The binder covered a broad surface of arogenate dehydrogenase from Eubacteriales, made up of an exposed strand, the helix beside it, and a neighbouring region of loops and further helices. All structures and binding effects described here were computed, and none was measured.

Target sequence: MCPAGVEFIASHPMAGRETSSVEHAAEVNFAPANFIITPTEKNTPEAIQWAKDLAEVLGFHHICTLTVQEHDKMIGYVSQLCHAIAVSLMCANDNSSLCEYTGDSFRDLTRIARINDKMWAELFLWNKQNLISEIDQFDAALQQMRSALVADDRNRLEEMFRLSTQRRAAFDKKLPE

Starting binder sequence: GDMFIQIELSKNSPRVRVRFFVDDDDDVAVAFAVARKTRRFLREKSKKENLEYYLDVFLSDDDDDFVF

The predicted pose of the binder on its target:
């Protein structure tokens, strides 16, 4: 009797380049990664169990649930802001010869600037309050660096670089070589 | 890279559709491994529960449904 009802449940496996071997694409180890399920009020226990069963089959050891709000805040920073930065970097410079002068660093930083315009526009607008907040915080950090440059403030620059290095170090521990 | 998984359950028929959305080239290998394991899981559950299943993979610059 229910009209042609459909239930959707979304999940976000937190796995990427760091958790897989490019040389052995068929041999992916998800054990150290998180599988995040984001149920809504409309989701039934059956749908949540389907997502959990899938995560277990894929080999994830850490299956967790976040509210949509918690997930959207996290994604606003770790994914959407990164895309916004890369896209903005490509848009800010109209030098058509730029590719002739760049190396691995620029190429790596802008890798994700090649995006599906329709899909990402929808994603950005869906999460706009969180994304705008992240953009504002990023801009404030960038303005601090700019101000240090204007003032010839070497100590401030060095402090920012040390903090960046300290925080980035935790990410290096996830890539076995 | 970002990968999102949407699971669609039909209330009026024994049907499940799993969609993978893959954002970049680094995640294609991961998406392939995920899709293969998911297809096996859906096939086994289909036999046990008399279930129709569908699996779609959408790539960042391509929405070809038949990658897997």
């Amino acid at each position: 009797m229910c009209p042609a009802g459909v239930e959707f449940i979304a999940s976000h496996p937190m796995a990427g380049r760091e958790t897989s071997s490019v040389e052995h694409a068929a041999e992916v180890n998800f054990a150290p990664a998180n599988f995040i399920i984001t149920p809504t009020e409309k989701n039934t226990p059956e749908a949540i169990q389907w997502a959990k069963d899938l995560a277990e089959v894929l080999g994830f050891h850490h299956i967790c649930t976040l509210t949509v709000q918690e997930h959207d805040k996290m994604i606003g920073y770790v994914s959407q802001l990164c895309h916004a930065i890369a896209v903005s970097l490509m848009c800010a410079n109209d030098n058509s010869s730029l590719c002739e002068y760049t190396g691995d660093s620029f190429r790596d930083l802008t890798r994700i600037a090649r995006i599906n315009d329709k899909m990402w526009a929808e994603l950005f607008l869906w999460n706009k309050q969180n994304l705008i907040s992240e953009i504002d915080q990023f801009d404030a950090a960038l303005q601090q660096m700019r101000s240090a440059l204007v003032a010839d403030d070497r100590n401030r620059l060095e402090e920012m670089f040390r903090l960046s290095t300290q925080r980035r170090a935790a990410f290096d521990k996830k890539l076995p070589e | 890279g970002d990968m999102f998984i949407q699971i669609e359950l039909s209330k009026n028929s024994p049907r499940v559709r799993v969609r993978f959305f893959v954002d970049d080239d680094d995640d294609v290998a991961v998406a392939f491994a995920v899709a293969r394991k998911t297809r096996r899981f859906l096939r086994e559950k289909s036999k046990k529960e008399n279930l129709e299943y569908y699996l779609d993979v959408f790539l960042s610059d391509d929405d070809d449904d038949f990658v897997f």

The binder's first strand paired with the target's through backbone hydrogen bonds, from binder Ile5, Ile7 and Leu9 to target Ser11, Ile9 and Glu7. Its helix lay across the target's Phe30, Trp50, Leu54 and Leu58, while its loops reached toward His83, Arg111 and Trp120. This sequence was the first working design, and each trial was compared with the best design found before it.

## Trial 1: Glu8Lys and Asp61Glu

The predicted binding outlook for Glu8Lys with Asp61Glu was negative. Glu8, on the binder's first strand, had rested against target Val6 and Phe8, and Asp61, in a loop, had formed a salt bridge with target Arg114. One mutation reversed a charge and the other lengthened an acid. The variant could not be placed reliably on the target, so neither could be singled out, and both were dropped.

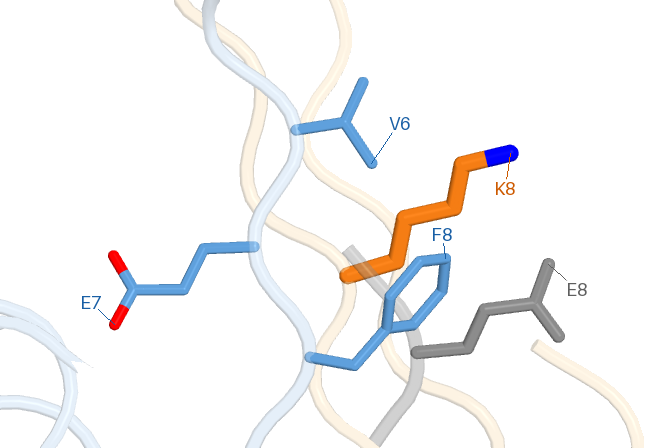
Glu8Lys beside target Val6, Glu7 and Phe8, with the old side chain in gray, the new one in orange and the target's residues in blue. In every panel, a dashed line is a polar contact in that particular model; the description keeps to bonds found in a majority of the models.

## Trial 2: Asp2Ser and Val16Ser

With Asp2Ser and Val16Ser, the binder was expected to bind less avidly. Asp2, near the binder's amino terminus, had hydrogen-bonded to target Ser79, and Val16, on the second strand, had touched target Trp50. Serine has less reach than aspartate and is a poorer partner than valine for an aromatic ring. Either change might have mattered, but the model settled on no dependable arrangement. Neither was kept.

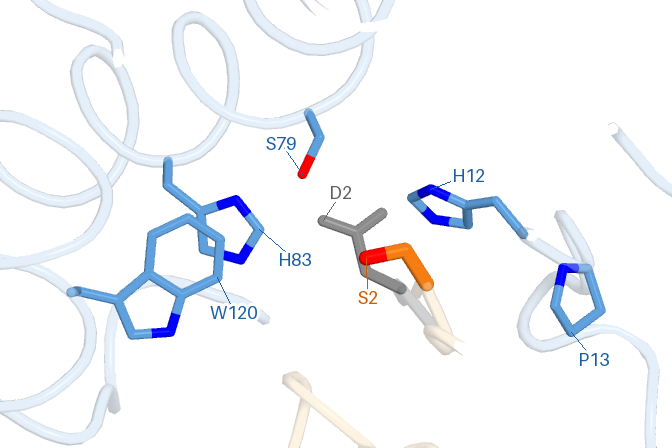
Asp2Ser with target His12, Pro13, Ser79, His83 and Trp120.

## Trial 3: Met3Asn, Phe4Tyr and Leu51Met

According to the structural model, Met3Asn, Phe4Tyr and Leu51Met together left binding about the same. On the binder's first strand, Met3 had lain against target Pro13 and Phe4 had grazed Ser11, while the loop residue Leu51 had met target Trp50. The variant's position on the target was uncertain, making this weak evidence that the mutations were tolerated. The working design was unchanged.

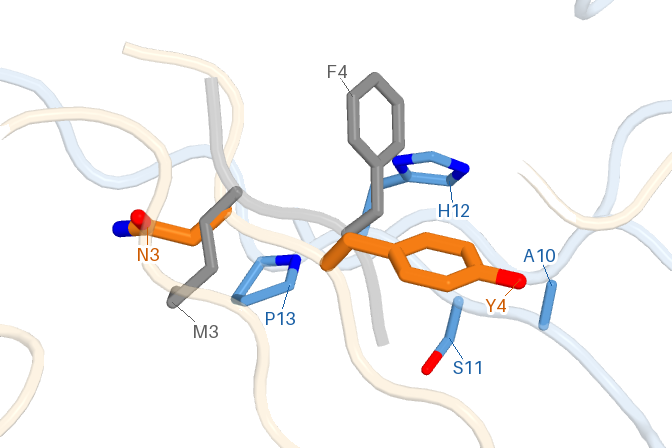
Phe4Tyr and Met3Asn near target Ala10, Ser11, His12 and Pro13.

## Trial 4: Asp23Leu

With Asp23Leu in place, predicted binding rose. In this binder loop, the aspartate had hydrogen-bonded to target His83 and leaned against Trp120. The leucine met target Met119 and made a backbone hydrogen bond to Trp120, while the binder's adjacent Asp24 took over the bond to His83. A nonpolar side chain probably suited the methionine and tryptophan better than a charge did, and the histidine still had a partner. Leu23 entered the working design.

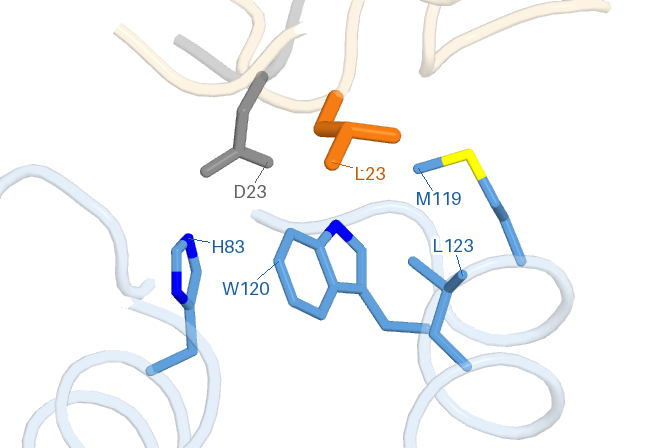
Asp23Leu among target His83, Met119, Trp120 and Leu123.

## Trial 5: Lys37Leu

As for Lys37Leu, the binder was predicted to hold the target more loosely. Both side chains touched target Leu58 from the binder's helix, but the hydrogen bonds from binder Leu23 to Trp120 and from binder Asp24 to His83 disappeared. Lysine's long stem may already have supplied the useful nonpolar contact, and branched leucine may have shifted the binder's seating. Lys37 stayed.

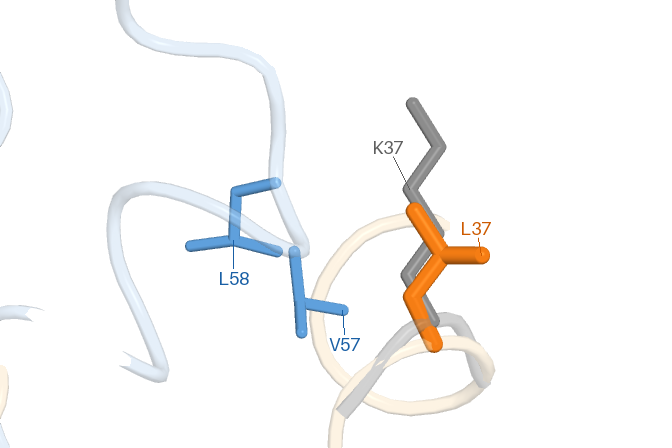
Lys37Leu beside target Val57 and Leu58.

## Trial 6: Glu8Ile

For Glu8Ile, the computed outlook for binding was unfavorable. Isoleucine kept the contact with target Phe8 but lost Val6. Farther away, the binder's Asp2, Leu23 and Asp24 lost their hydrogen bonds to target Ser79, Trp120 and His83. Although isoleucine generally suits strands and nonpolar neighbours, here it seemed to disturb the wider fit, and it was rejected.

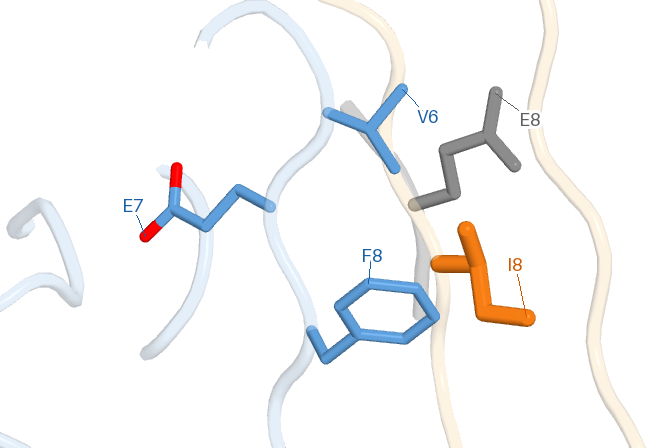
Glu8Ile opposite target Val6, Glu7 and Phe8.

## Trial 7: Glu8Thr

With Glu8Thr, the model suggested that the binder would bind less avidly. Threonine, also common in strands, touched target Val6 and Phe8 just as glutamate had, so the contacts did not explain the decline. Glutamate's particular combination of length and charge may have mattered. It remained in the working design.

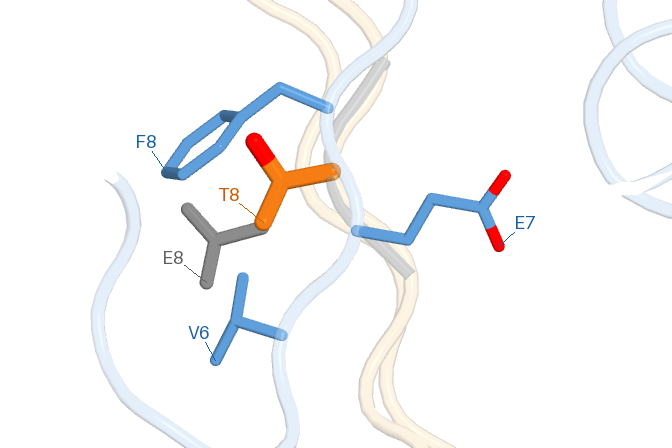
Glu8Thr next to target Val6, Glu7 and Phe8.

## Trial 8: Glu8Ala, Lys45Gly and Glu49Ala

In the structural model, Glu8Ala, Lys45Gly and Glu49Ala decreased binding, and the complex took no reliable form. Besides shortening the side chain facing target Val6 and Phe8, they removed two from the binder's helix. Lys45 had lain against target Trp50 and formed a salt bridge with Asp53, whereas Glu49 had only brushed Trp50. Glycine also tends to destabilize helices. These possible costs could not be separated, and all three mutations were discarded.

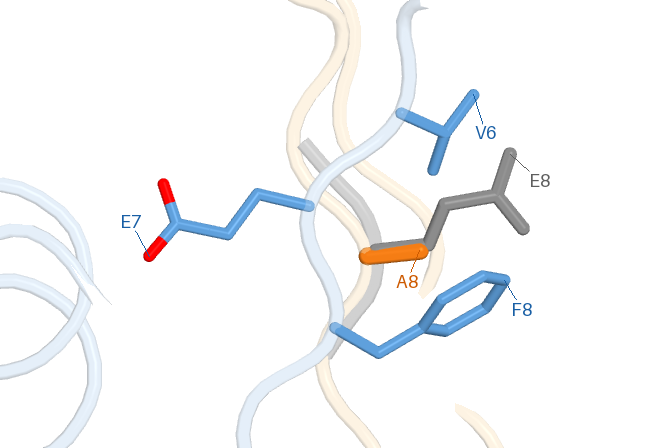
Glu8Ala with target Val6, Glu7 and Phe8.

## Trial 9: Ala29Asp and Lys45Arg

Once Ala29Asp and Lys45Arg were in place, computed binding rose. On the binder's helix, Ala29 had scarcely reached target Ala25, whereas the aspartate made contact with Val22. Arg45 preserved lysine's contact with target Trp50 and its salt bridge with Asp53. Arginine's flat, charged end is well suited to lying on an aromatic ring while pairing with an acid, but the gain could have come from either mutation. Both were carried forward.

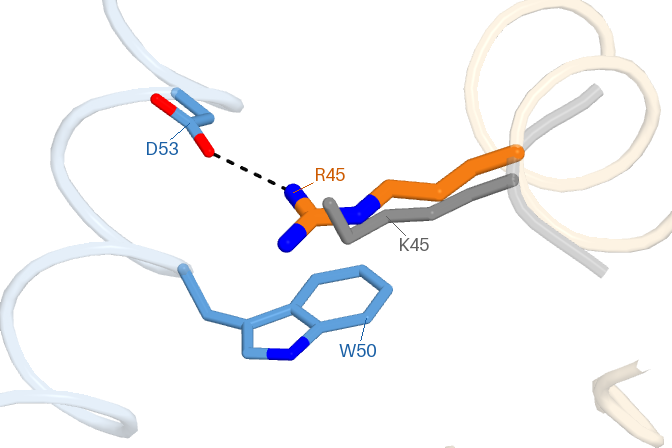
Lys45Arg beside target Trp50 and Asp53.

## Trial 10: Ile7Val, Ser60Pro and Asp64Gly

Turning to Ile7Val, Ser60Pro and Asp64Gly, the prediction was looser binding. Val7 maintained the strand pairing and side-chain contact with target Ile9 but no longer reached Ala51. In the binder's last loop, Pro60 retained the backbone hydrogen bond to target Asn116 but lost Met119, and position 64 had no lasting contact in either form. Thinner packing was a plausible cause, though no one mutation could be blamed. None was retained.

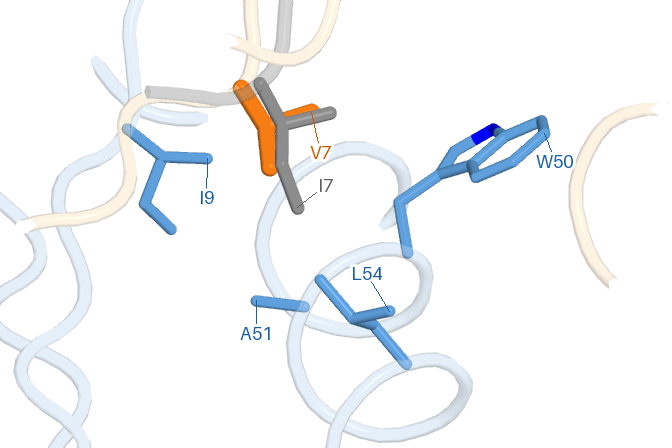
Ile7Val among target Ile9, Trp50, Ala51 and Leu54.

## Trial 11: Glu49Asp and Leu51Tyr

The modelled binding outlook for Glu49Asp with Leu51Tyr was roughly neutral. The binder's Glu49 had skimmed target Trp50 and Leu51 had rested on it, but neither replacement touched the target consistently. Instead, binder Ile7, Val18 and Tyr53 closed around that tryptophan. The new contacts may simply have offset the lost ones, and the working design stood.

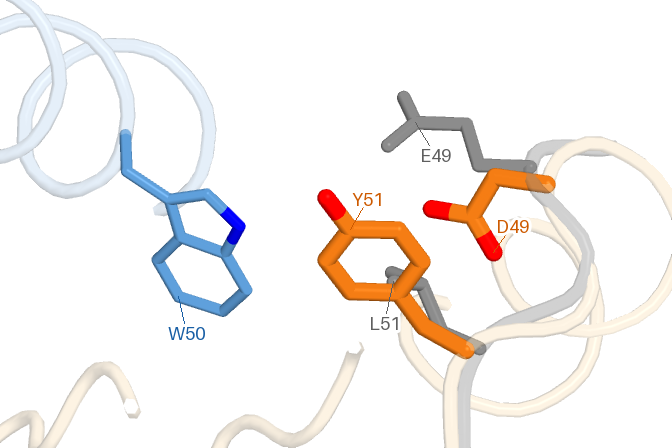
Leu51Tyr and Glu49Asp near target Trp50.

## Trial 12: Ile7Tyr

With Ile7Tyr, the binder was expected to bind the target less avidly. Tyrosine kept the strand pairing and the contacts with target Ile9 and Ala51, and it added contact with Leu54 and a hydrogen bond to Ser11. The added contacts therefore gave no account of the outcome. A bulky ring with a polar tip may have fitted poorly between the target's strand and helix. Ile7 was retained.

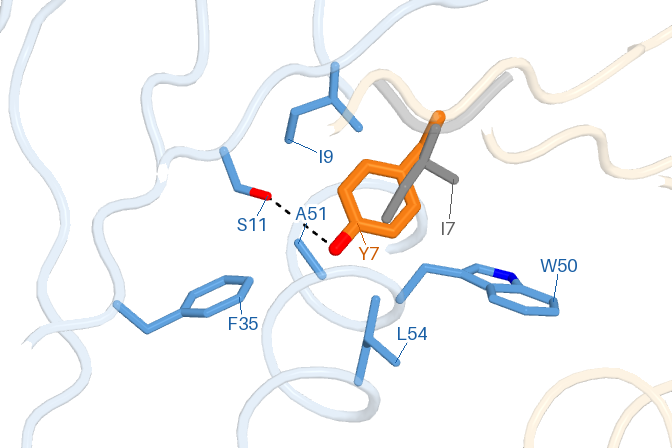
Ile7Tyr surrounded by target Ile9, Ser11, Phe35, Trp50, Ala51 and Leu54.

## Trial 13: Arg45Ala

According to the model, Arg45Ala decreased binding. Alanine gave up the salt bridge with target Asp53 and made only glancing contact with Trp50. Because alanine is comfortable in a helix, the decline probably reflected these lost interactions, suggesting that the position needed a long, positive side chain. Arg45 stayed.

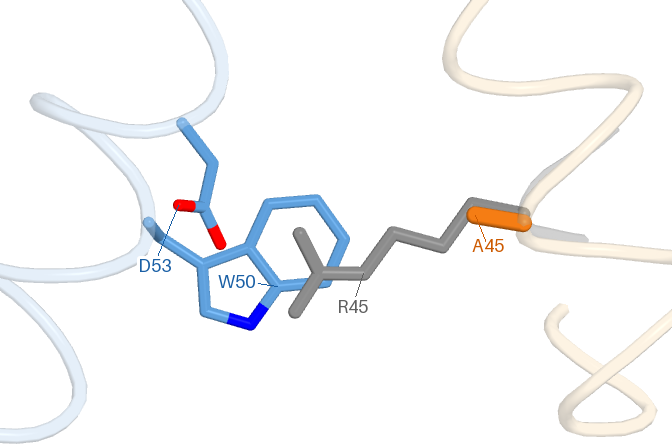
Arg45Ala facing target Trp50 and Asp53.

## Trial 14: Leu23Ile, Asp29Asn and Glu49Gln

With Leu23Ile, Asp29Asn and Glu49Gln in place, predicted binding fell. Ile23 touched target Met119 and Trp120 but lacked leucine's backbone hydrogen bond to the tryptophan. Asn29 lost the contact with target Val22, and Gln49 stayed at the fringe of Trp50. Isoleucine's branch near the backbone may have altered the loop, although two negative charges were removed at the same time. The set was dropped.

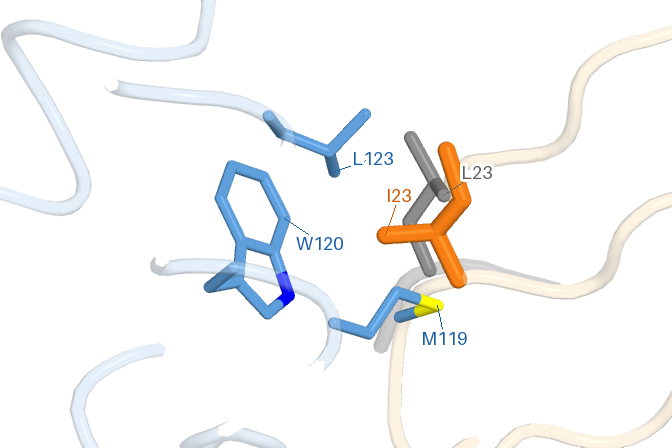
Leu23Ile against target Met119, Trp120 and Leu123.

## Trial 15: Phe41Tyr

In the case of Phe41Tyr, the binder was predicted to bind more tightly. From the binder's helix, phenylalanine had touched target Trp50, Asp53, Leu54 and Val57. Tyrosine kept only Leu54 and Val57, while binder Ile7 gained contact with Trp50. The hydroxyl may have favored a ring position that let its neighbours settle better. However, the same Ile7 contact had appeared in trial 11 without a net benefit, so the explanation remained tentative. Tyr41 joined the working design.

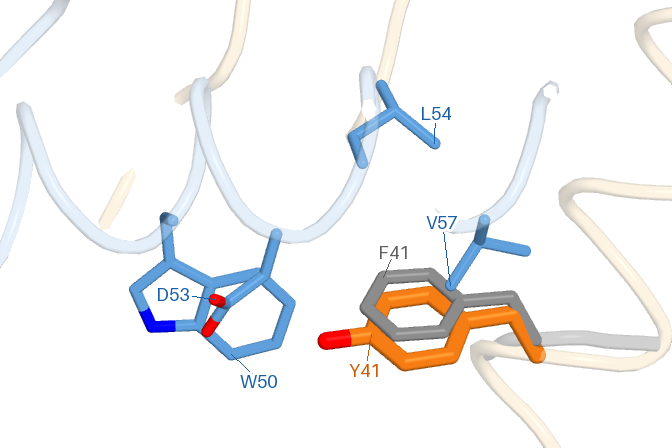
Phe41Tyr along target Trp50, Asp53, Leu54 and Val57.

## Trial 16: Val16Ala, Leu23Ile and Lys37Glu

For Val16Ala, Leu23Ile and Lys37Glu, the predicted binding outlook was strongly negative, and no trustworthy complex emerged. The binder's Val16 had contacted target Trp50, and Leu23 had engaged Met119 and Trp120. Lys37 had by now added a hydrogen bond to the backbone of target Leu58, where glutamate could not replace it as a donor. Three separate parts of the interface were altered at once, so the large loss could not be assigned to one. All three mutations were rejected.

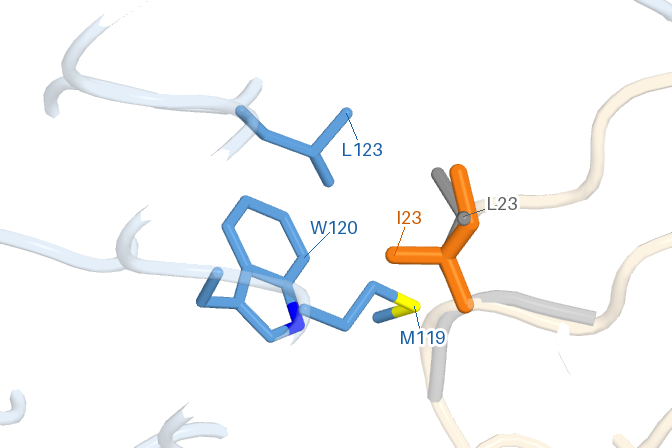
Leu23Ile near target Met119, Trp120 and Leu123.

## Trial 17: Met3Ile, Asp26Glu and Val34Met

With Met3Ile, Asp26Glu and Val34Met, the binder was predicted to bind more avidly. Ile3 preserved the contact with target Pro13. On the binder's helix, Asp26 had come to form a salt bridge with target Arg111, and the longer glutamate kept it while also touching Arg17. Val34 had met target Phe30 and Leu58, and methionine extended this to Pro13 and Phe60. Its flexible chain plausibly filled that nonpolar hollow better, though the three mutations shared the credit. All were kept.

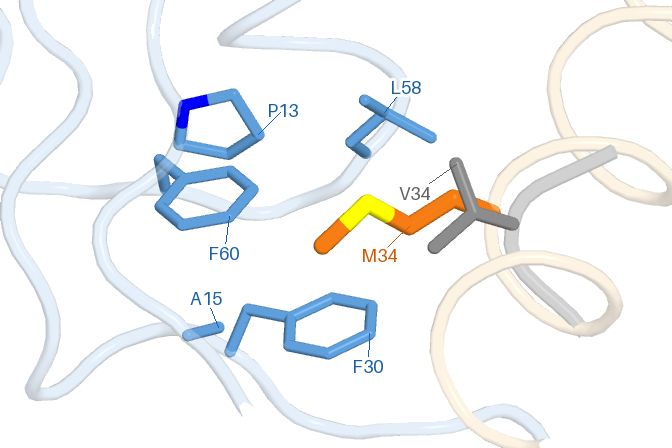
Val34Met among target Pro13, Ala15, Phe30, Leu58 and Phe60.

## The resulting design

The best design carried Met3Ile, Asp23Leu, Asp26Glu, Ala29Asp, Val34Met, Phe41Tyr and Lys45Arg. Its predicted binding was far better than that of the starting binder, and its interface was modelled with confidence.

Final binder sequence: GDIFIQIELSKNSPRVRVRFFVLDDEDVDVAFAMARKTRRYLRERSKKENLEYYLDVFLSDDDDDFVF

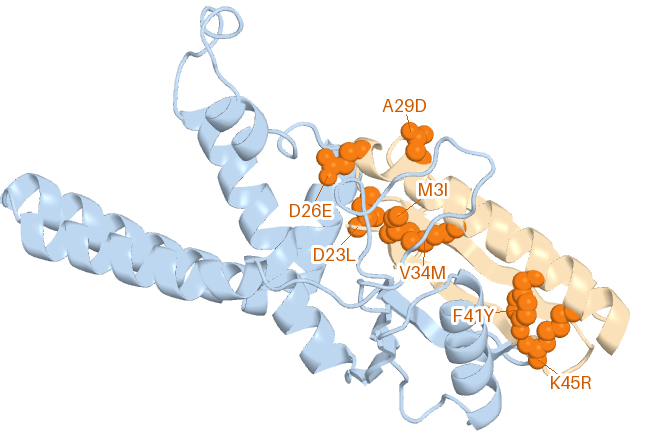
The whole final complex, with the target in pale blue, the binder in pale orange and the side chains that differ from the start as orange spheres.

## What the target wants

The predictions favored a binder strand paired with the target's exposed strand, with isoleucine at position 7 facing target Ile9, Trp50 and Ala51. Glutamate was preferred at binder position 8, for reasons the contacts left unclear.

Target Trp50 was best served by nonpolar neighbours, including binder Leu9, Val16 and Leu42, and by a long, positive side chain at position 45 that also reached target Asp53. Elsewhere on the binder's helix, the predictions favored tyrosine at 41 and lysine at 37. Methionine at 34, in the hollow around target Phe30, and glutamate at 26, beside target Arg111, fitted well but were tested only together with Ile3. Asp29 was likewise never isolated and had no steady contact in the final complex. In the binder's loop, leucine at 23 suited target Met119 and Trp120, with Asp24 bonding to His83.

The predictions argued against tyrosine at binder position 7, isoleucine or threonine at 8, a return to aspartate at 23, leucine at 37 and alanine at 45. Shrinking Ile7 or Val16 and putting isoleucine at 23 also looked risky, although these were tried only in combinations. Neither added hydrophobicity nor extra contacts guaranteed better predicted binding.